# Side-chain swaps in a nanobody against a DUF4180 protein

The target is a DUF4180 domain-containing protein from Alphaproteobacteria.

Target sequence: MSTYTLPAAGPPIATEDDARDVVGDALGQGAELVVIPVERLSPDFFRLGTGLAGAVLQKFTNYRLRVAIVGDISAYAAKSAPLRDFVRESNRRGEVRFLASEAEL

Starting nanobody (both chains are numbered sequentially): EVQLVESGGGVVQPGGSLRLSCVASRIIVSYSVMAWYRQTPGNQRDWLATIAPDGDTLYADSVKGRFTVSRDNAKNTVYLQMNSLRPEDTALYYCRDRDNKYWGQGTLVTVSS

Predicted complex (target, then binder):
């Protein structure tokens, strides 16, 4: 499986258009899995009421790209039962996974 | 099994245009992520353009503004309109169904003066 890993340094993915750019880069590299460090996501991504997580992740799945979000989200998860539920269900389905480290890939 | 048949390749002068077709069988093109690639001898296949089931499209920077991917669902066909062709666009062009991971056999495009 070909993988495109975003560098940890860089502008955050804060809009659907930002996600579209990443999808294009992934397709250009022939990737089937995109690895996104948590620091590359806008904090609004983790506030489910904003709708950003849905908009961003749908762009990837619409182009049949799998996603691994890598890093510590415990501070966000501690304050949001909906986020904890979303992460659990997302990990169960496997198309989008939330992982503590790249070692879990 | 899935078959993808590309056609429309040929010889064209620089600055010219071609429209490639990809006729699919045993899949419905509007349910799959369909893509166009090209390959020159000794190199990997390069991604050019993709059309998703909802009709959204993405293009490689090298062809953006010159190439357009589209489809005709009634004919179960995906197209690549190629304008402003350059000698470096000379390649074997492939259609791909990304969902089922099938490739066509390719259609040759030669751009030469």
């Amino acid at each position: 499986m070909s993988t495109y890993t975003l560098p940890a340094a860089g502008p955050p993915i804060a809009t659907e258009d930002d996600a579209r750019d990443v999808v294009g880069d992934a397709l250009g590299q022939g990737a089937e899995l995109v690895v996104i460090p948590v620091e590359r996501l806008s904090p609004d991504f983790f506030r489910l009421g904003t709708g950003l997580a849905g908009a961003v992740l749908q762009k990837f799945t619409n182009y049949r790209l799998r996603v691994a979000i890598v890093g510590d989200i415990s501070a966000y998860a501690a304050k949001s039962a909906p986020l904890r539920d979303f992460v659990r269900e997302s990990n169960r389905r496997g198309e989008v996974r939330f992982l503590a480290s790249e070692a879990e890939l | 099994e899935v078959q993808l048949v590309e056609s429309g390749g040929g010889v064209v002068q620089p600055g010219g245009s071609l429209r490639l077709s990809c006729v699919a069988s045993r899949i419905i093109v509007s349910y799959s992520v369909m893509a166009w690639y090209r390959q020159t001898p000794g190199n990997q296949r390069d991604w050019l353009a993709t059309i998703a089931p909802d009709g959204d499209t993405l293009y490689a920077d090298s062809v953006k503004g010159r190439f357009t991917v589209s489809r005709d669902n009634a004919k179960n066909t995906v197209y690549l309109q190629m304008n402003s062709l350059r000698p470096e666009d000379t390649a074997l062009y492939y259609c791909r169904d990304r969902d089922n991971k099938y490739w066509g056999q390719g259609t040759l495009v030669t751009v030469s003066s």

All structures and binding effects here are computed predictions, not measurements.

## Mutant 1: Val33Lys/Asp99Asn

Is Val33Lys/Asp99Asn a predicted gain or loss for binding?

Result: Seemingly a large loss. In the starting nanobody, Val33 of CDR1 rests against the target's Tyr63 and Arg64, while Asp99 of CDR3 forms a salt bridge with that arginine. The mutant has no reliable docked structure. Adding a positive charge near an arginine while removing a negative one is a plausible cause. The starting design remains the running best.

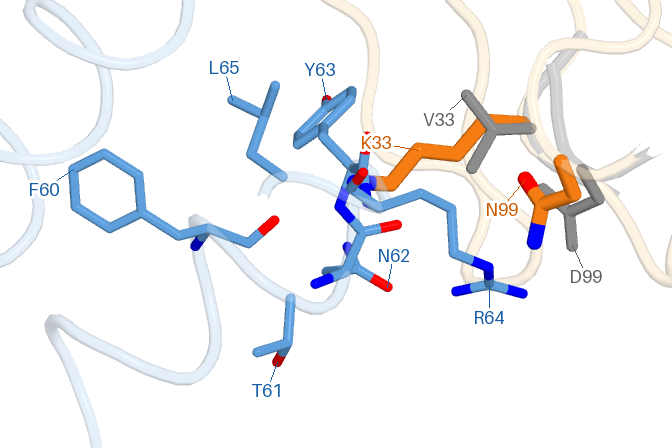
Val33Lys/Asp99Asn overlaid on the earlier pose near target Tyr63 and Arg64, with old side chains gray, new ones orange and target residues blue. Only one of the repeated predictions is pictured each time, with dashes for its possible hydrogen bonds; some don't hold up in repeat predictions, and the text doesn't count them.

## Mutant 2: Ser32Asp/Val33Asn

Does Ser32Asp/Val33Asn make modelled binding tighter, looser or the same?

Result: Tighter. Asn33 keeps valine's contact with target Tyr63 and gives up the one with Arg64, while its amide hydrogen-bonds to the backbone of target Asn62. In CDR3, Arg98 gains a hydrogen bond to the Tyr63 backbone. CDR1 position 32 makes no lasting contact as either residue. The new bonds may explain the gain, though neither swap is tested alone. Both carry forward into the new running best.

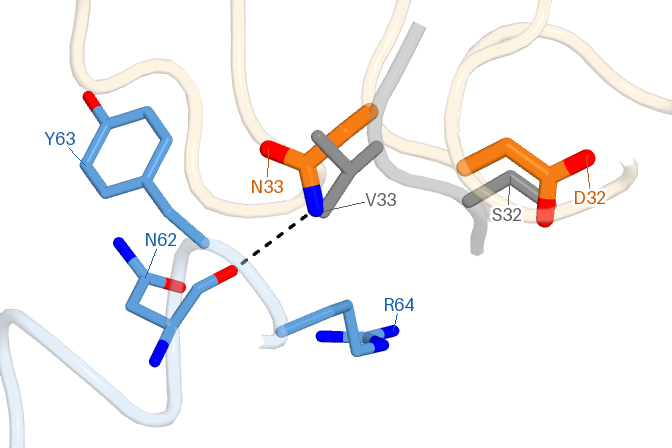
Ser32Asp/Val33Asn beside target Asn62, Tyr63 and Arg64.

## Mutant 3: Asn33Gln/Ala52Phe/Arg98Lys

What should Asn33Gln/Ala52Phe/Arg98Lys do to target engagement?

Result: Probably much weaker engagement, with no dependable pose. In the running best, Asn33 bonds to the target backbone and Ala52 of CDR2 touches target Tyr63. Arg98 lies against target Leu27 and bonds to the backbones of Ala31 and Tyr63. Glutamine and phenylalanine both need more room, and lysine lacks arginine's branched set of hydrogen-bond donors. Any of these could be responsible, and none is kept.

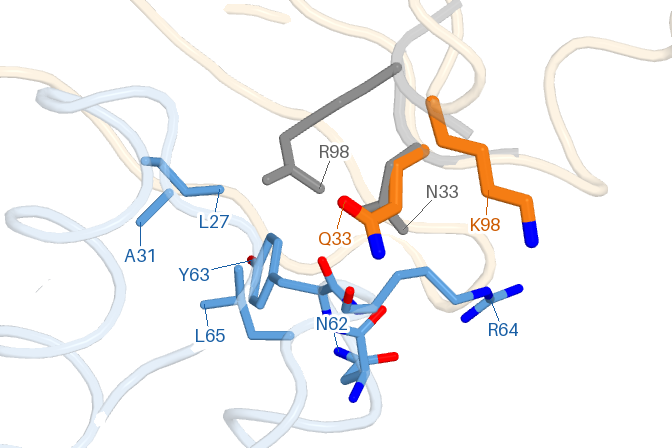
Asn33Gln and Arg98Lys overlaid on the earlier pose near target Leu27, Ala31, Asn62 and Tyr63.

## Mutant 4: Asp54Tyr/Asp56Leu

If we make Asp54Tyr/Asp56Leu, do we lose predicted affinity?

Result: Yes, it falls sharply, and the mutant finds no convincing placement. Both aspartates sit in CDR2. Asp54 hydrogen-bonds to target Asn62, while Asp56 forms salt bridges with target Arg20 and Lys59 and hydrogen-bonds to Tyr63. Leucine is close to aspartate in size but has no charge, so it likely leaves those basic residues without a partner. The running best stands.

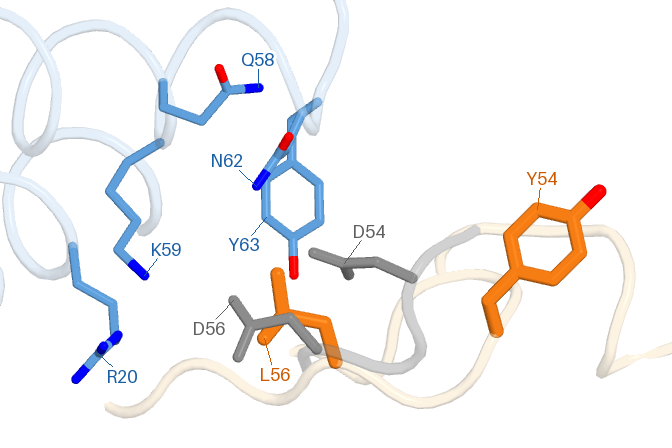
Asp54Tyr/Asp56Leu near target Arg20, Lys59, Asn62 and Tyr63.

## Mutant 5: Thr50Val/Asp56Asn/Leu58Val

Would you expect a gain or a loss in binding from Thr50Val/Asp56Asn/Leu58Val?

Result: A large predicted loss, without a trustworthy pose. These CDR2 residues all touch target Tyr63 in the running best, and Leu58 also reaches Arg20 and Val23 on a target helix. The swaps look mild, but they remove a hydroxyl at 50, neutralize 56 and shorten 58. Asparagine cannot form salt bridges, which makes it a suspect. All are dropped.

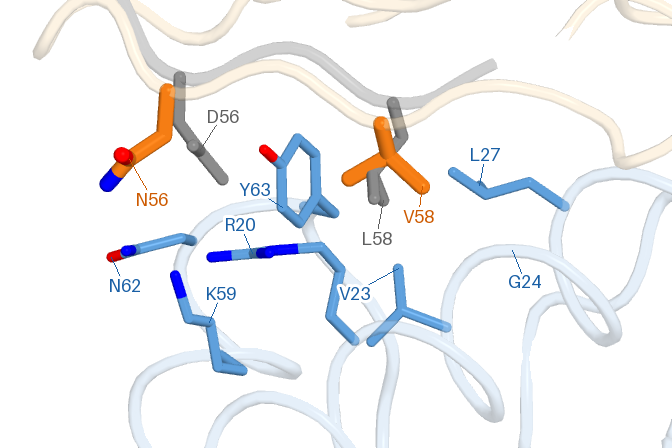
Asp56Asn and Leu58Val near target Arg20, Val23, Lys59 and Tyr63.

## Mutant 6: Asp54Ser/Asp56Gly

What is the computed verdict on Asp54Ser/Asp56Gly: tighter, looser or the same?

Result: Much looser, with no settled pose. Small replacements are unlikely to crowd the target, so lost interactions are the likelier problem. Glycine cannot replace Asp56's pairing with target Arg20 and Lys59, and it may also make CDR2 floppier. Serine may fall short of target Asn62. The running best is unchanged.

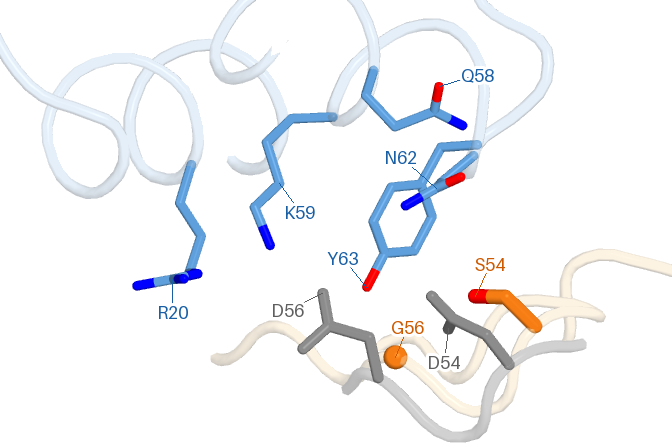
Asp54Ser/Asp56Gly near target Arg20, Lys59, Asn62 and Tyr63.

## Mutant 7: Asn33Val/Ala52Ile/Leu58Ile

How is Asn33Val/Ala52Ile/Leu58Ile predicted to affect engagement?

Result: Probably stronger engagement. Ile52 covers target Asn62 as well as Tyr63, where alanine reached only the tyrosine. Ile58 keeps leucine's partners, and the restored Val33 leans on target Arg64 instead of contacting Asn62 and Tyr63.

There are costs: Asp54 loses its bond to target Asn62, Asp56 its packing against Tyr63, and Arg98 its contact with Leu27. A snugger nonpolar fit may outweigh these, although no single swap can claim the credit. This mutant becomes the running best.

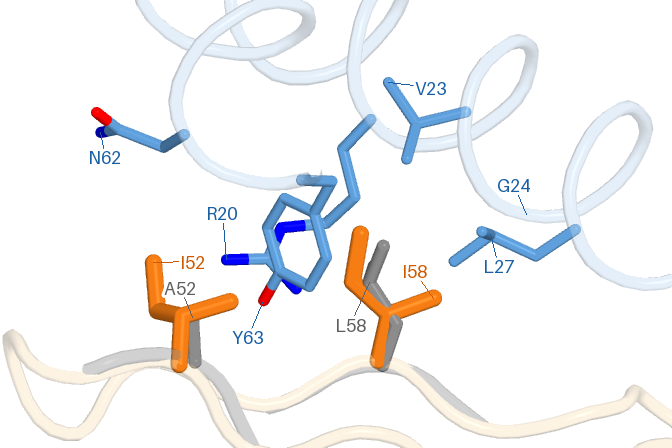
Ala52Ile and Leu58Ile beside target Arg20, Val23, Asn62 and Tyr63.

## Mutant 8: Asp56Gly/Arg98His

Does Asp56Gly/Arg98His cost us modelled affinity?

Result: Yes, a great deal. Gly56 only grazes target Tyr63, and the salt bridges to Arg20 and Lys59 are gone. His98 rests against target Arg64 but lacks arginine's bond to the backbone of target Ala31, perhaps because it is shorter. Both CDR2 and CDR3 thus lose polar anchors, and neither swap is kept.

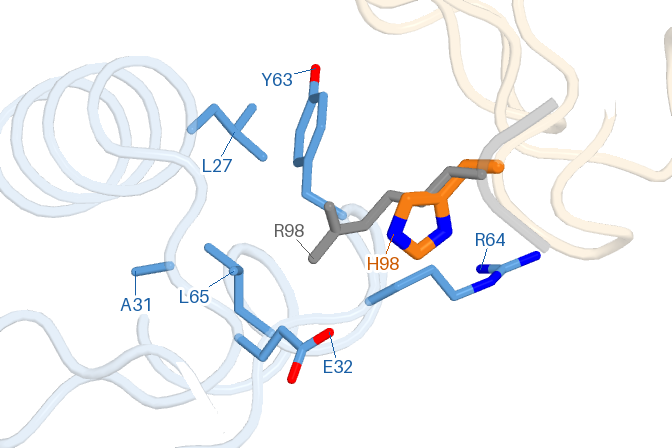
Arg98His near target Ala31, Tyr63 and Arg64.

## Mutant 9: Tyr31Ile/Ile58Glu/Asp99Gly

Is Tyr31Ile/Ile58Glu/Asp99Gly likely to be a gain or a loss?

Result: Seemingly a large loss, despite new salt bridges. Glu58 pairs with target Arg20 and Lys59, trading contact with Val23 for Leu27. Gly99 abandons target Arg64, which the binder's Asp32 picks up, and Ile31 in CDR1 loses tyrosine's faint touch on it. Burying a charge beside the already negative Asp56 may cost more than it earns, and losing Asp99 could add to that. The running best stays.

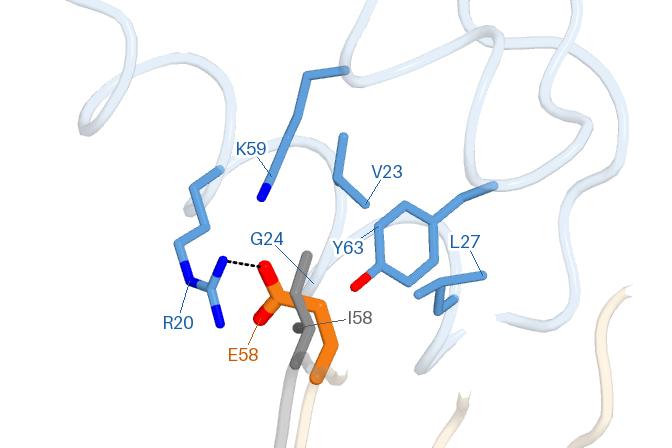
Ile58Glu among target Arg20, Val23, Leu27, Lys59 and Tyr63.

## Mutant 10: Tyr31Leu/Asp56Ser

With Tyr31Leu/Asp56Ser, is predicted binding tighter, looser or the same?

Result: Much looser. Ser56 has no salt bridges to target Arg20 or Lys59 and scarcely meets Tyr63, so a hydroxyl appears to be a poor substitute for the carboxylate. Leu31 makes no lasting contact. The binder's Asp32 again pairs with target Arg64, evidently without making up the difference. Both swaps are discarded.

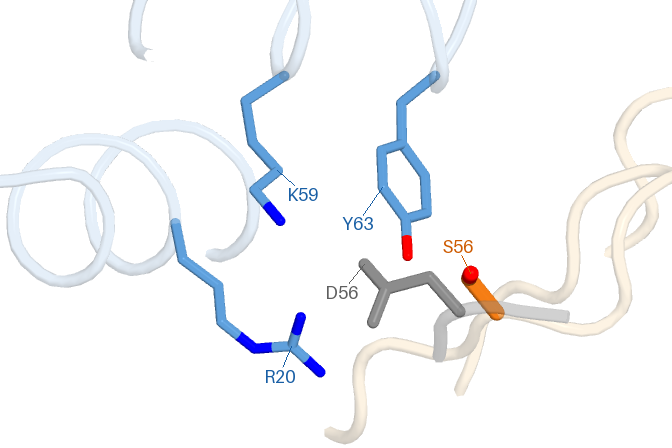
Asp56Ser near target Arg20, Lys59 and Tyr63.

## Mutant 11: Val33Asp/Ile58Glu

What consequence should Val33Asp/Ile58Glu have for engagement?

Result: Probably far weaker engagement, with no credible pose. Acids might seem natural partners for target Arg64 and Arg20, but the binder's Val33 and Ile58 meet those residues through packing, and Ile58 also covers Val23 and Tyr63. Charged groups may be too costly to strip of water in these spots. The running best holds.

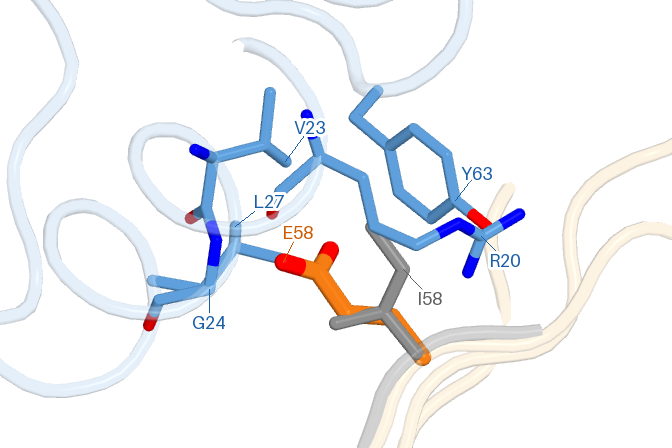
Ile58Glu overlaid on the earlier pose near target Arg20, Val23 and Tyr63.

## Mutant 12: Thr50Ser/Pro53Phe/Asp54Leu

If we make Thr50Ser/Pro53Phe/Asp54Leu, does computed affinity drop?

Result: Yes, steeply. Ser50 still touches target Tyr63, as threonine did. Phe53 and Leu54 make no lasting contact, but their predecessors only brushed target Arg64 and Asn62. These small contact changes do not explain so large a fall; an altered CDR2 shape is one possibility. Nothing carries forward.

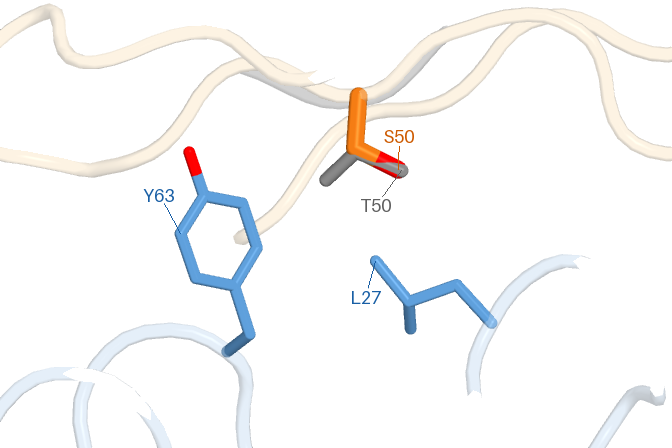
Thr50Ser beside target Leu27 and Tyr63.

## Mutant 13: Thr50Val/Ile52Phe/Pro53Phe

Do you expect Thr50Val/Ile52Phe/Pro53Phe to help or hurt binding?

Result: Seemingly it hurts badly, leaving no reliable pose. In the running best, Thr50 and Ile52 both lie against target Tyr63, with Ile52 also on Asn62, while Pro53 sits at the interface's edge. Neighbouring aromatic rings may overcrowd this part of CDR2, and valine removes a hydroxyl too. The swaps are set aside.

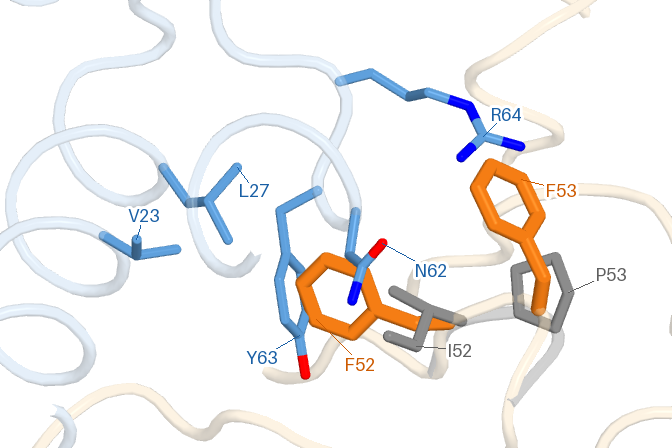
Ile52Phe and Pro53Phe overlaid on the earlier pose near target Asn62, Tyr63 and Arg64.

## Mutant 14: Ile52Phe/Asp99Ser

Tighter, looser or the same: what is the forecast for Ile52Phe/Asp99Ser?

Result: Much looser, and the mutant cannot be placed with confidence. Phenylalanine may be too broad for isoleucine's spot against target Asn62 and Tyr63, and serine cannot keep Asp99's salt bridge with target Arg64. Both positions have featured in earlier losses, so the blame cannot be divided. The running best remains.

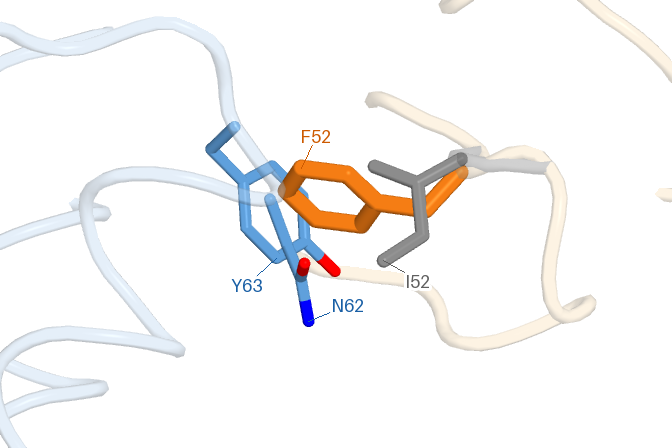
Ile52Phe overlaid on the earlier pose beside target Asn62 and Tyr63.

## Mutant 15: Val33His/Arg98His

What does the prediction say about engagement with Val33His/Arg98His?

Result: Probably much weaker engagement. His33 keeps valine's contact with target Arg64 and adds a bond to the Asn62 backbone, and Asp56 regains packing on Tyr63. However, His98 loses arginine's bond to target Ala31 and finds no steady partner. The binder's Asp61 also comes close to the target's Asp25. The lost anchor and this charge repulsion may outweigh the additions. Neither swap is retained.

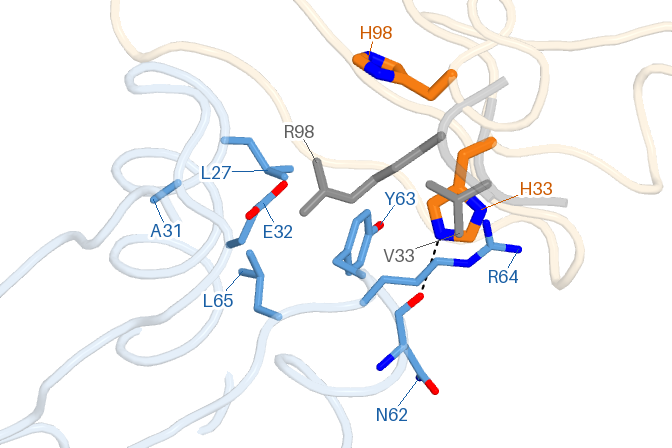
Val33His/Arg98His near target Ala31, Asn62, Tyr63 and Arg64.

## Mutant 16: Ile28Leu/Ser30Arg/Ile58Leu

Do we give up predicted affinity with Ile28Leu/Ser30Arg/Ile58Leu?

Result: No, it stays about the same. CDR1 positions 28 and 30 have no lasting target contact before or after. Leu58 meets target Arg20, Val23 and Tyr63 just as isoleucine does, suggesting that either shape fits. Asp99 gains packing on target Arg64, while Asp56 loses a backbone hydrogen bond with Tyr63. With no clear gain, the running best keeps its place.

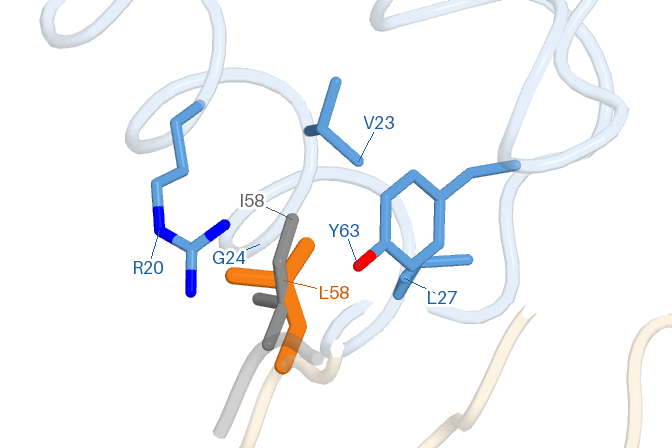
Ile58Leu beside target Arg20, Val23 and Tyr63.

## Mutant 17: Ile52Met/Thr57Tyr

Is Ile52Met/Thr57Tyr a modelled gain or loss?

Result: Seemingly a large loss, with no dependable pose. Thr57 in CDR2 hydrogen-bonds through its backbone to target Arg20 and Tyr63. Tyrosine has the same backbone atoms, but its bulk could shift them out of line. Flexible methionine may also fit against target Asn62 and Tyr63 less well than isoleucine. Both are dropped.

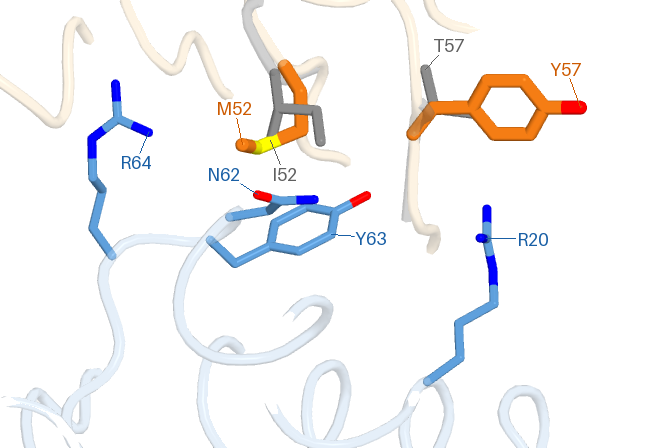
Ile52Met/Thr57Tyr near target Arg20, Asn62 and Tyr63.

## Mutant 18: Tyr31Phe/Pro53Leu

Does Tyr31Phe/Pro53Leu come out tighter, looser or the same in the prediction?

Result: Tighter. Tyr31 and Pro53 only skimmed target Arg64, and neither replacement makes a lasting contact. Other binder residues close in on that arginine: Asp32 forms a salt bridge, and Arg98 and Asp99 pack against it. The benefit therefore looks indirect. Asp32's bridge appears whenever Tyr31 is replaced, hinting that the tyrosine obstructs it, though neither swap is tested alone. This is the new running best.

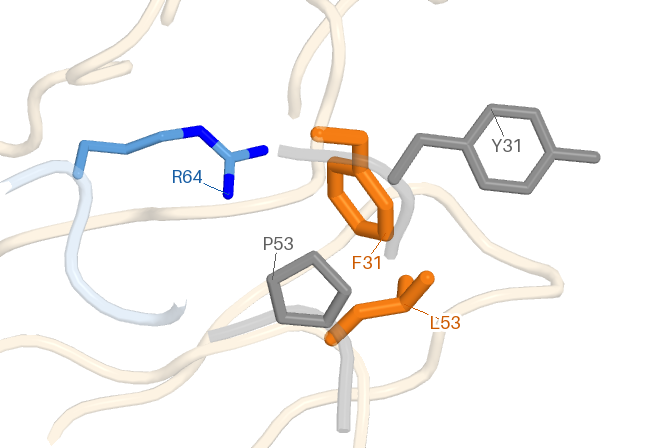
Tyr31Phe/Pro53Leu near target Arg64.

## The overall best

Mutant 18 is the overall best, predicted to bind far better than the start. Its confidently modelled complex carries Tyr31Phe/Ser32Asp/Ala52Ile/Pro53Leu/Leu58Ile.

Final sequence: EVQLVESGGGVVQPGGSLRLSCVASRIIVSFDVMAWYRQTPGNQRDWLATIILDGDTIYADSVKGRFTVSRDNAKNTVYLQMNSLRPEDTALYYCRDRDNKYWGQGTLVTVSS

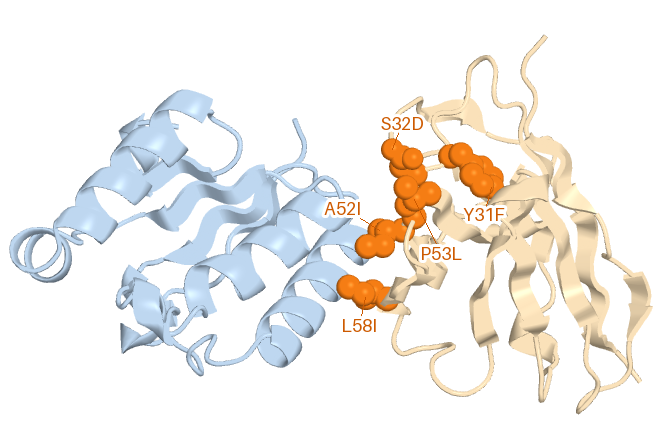
The final complex, with the target pale blue, the binder pale orange and side chains that differ from the start as orange spheres.

## What this target wants from a binder

The predictions favor a close fit around the target's helical Tyr63, using Thr50, isoleucine at 52, and isoleucine or leucine at 58. Thr57 adds backbone hydrogen bonds. The framework's Trp47, never varied, covers target Gly24, Leu27 and Gly28, where the glycines leave room for a broad ring.

They also favor well-placed charges. Asp56 pairs with target Arg20 and Lys59, and every mutant replacing it fares far worse. Target Arg64, in a loop, is met by Asp32 and Asp99, with compact Val33 alongside; asparagine is also tolerated at 33. Arg98 supplies the reach to bond with the target backbone at Ala31, Tyr63 and Arg64.

The predictions disfavor replacing Asp56, Arg98 or Asp99, putting charges at 33 or 58, and using phenylalanine or methionine at 52. Because these swaps always come with others, the warnings are inferred from patterns rather than isolated effects.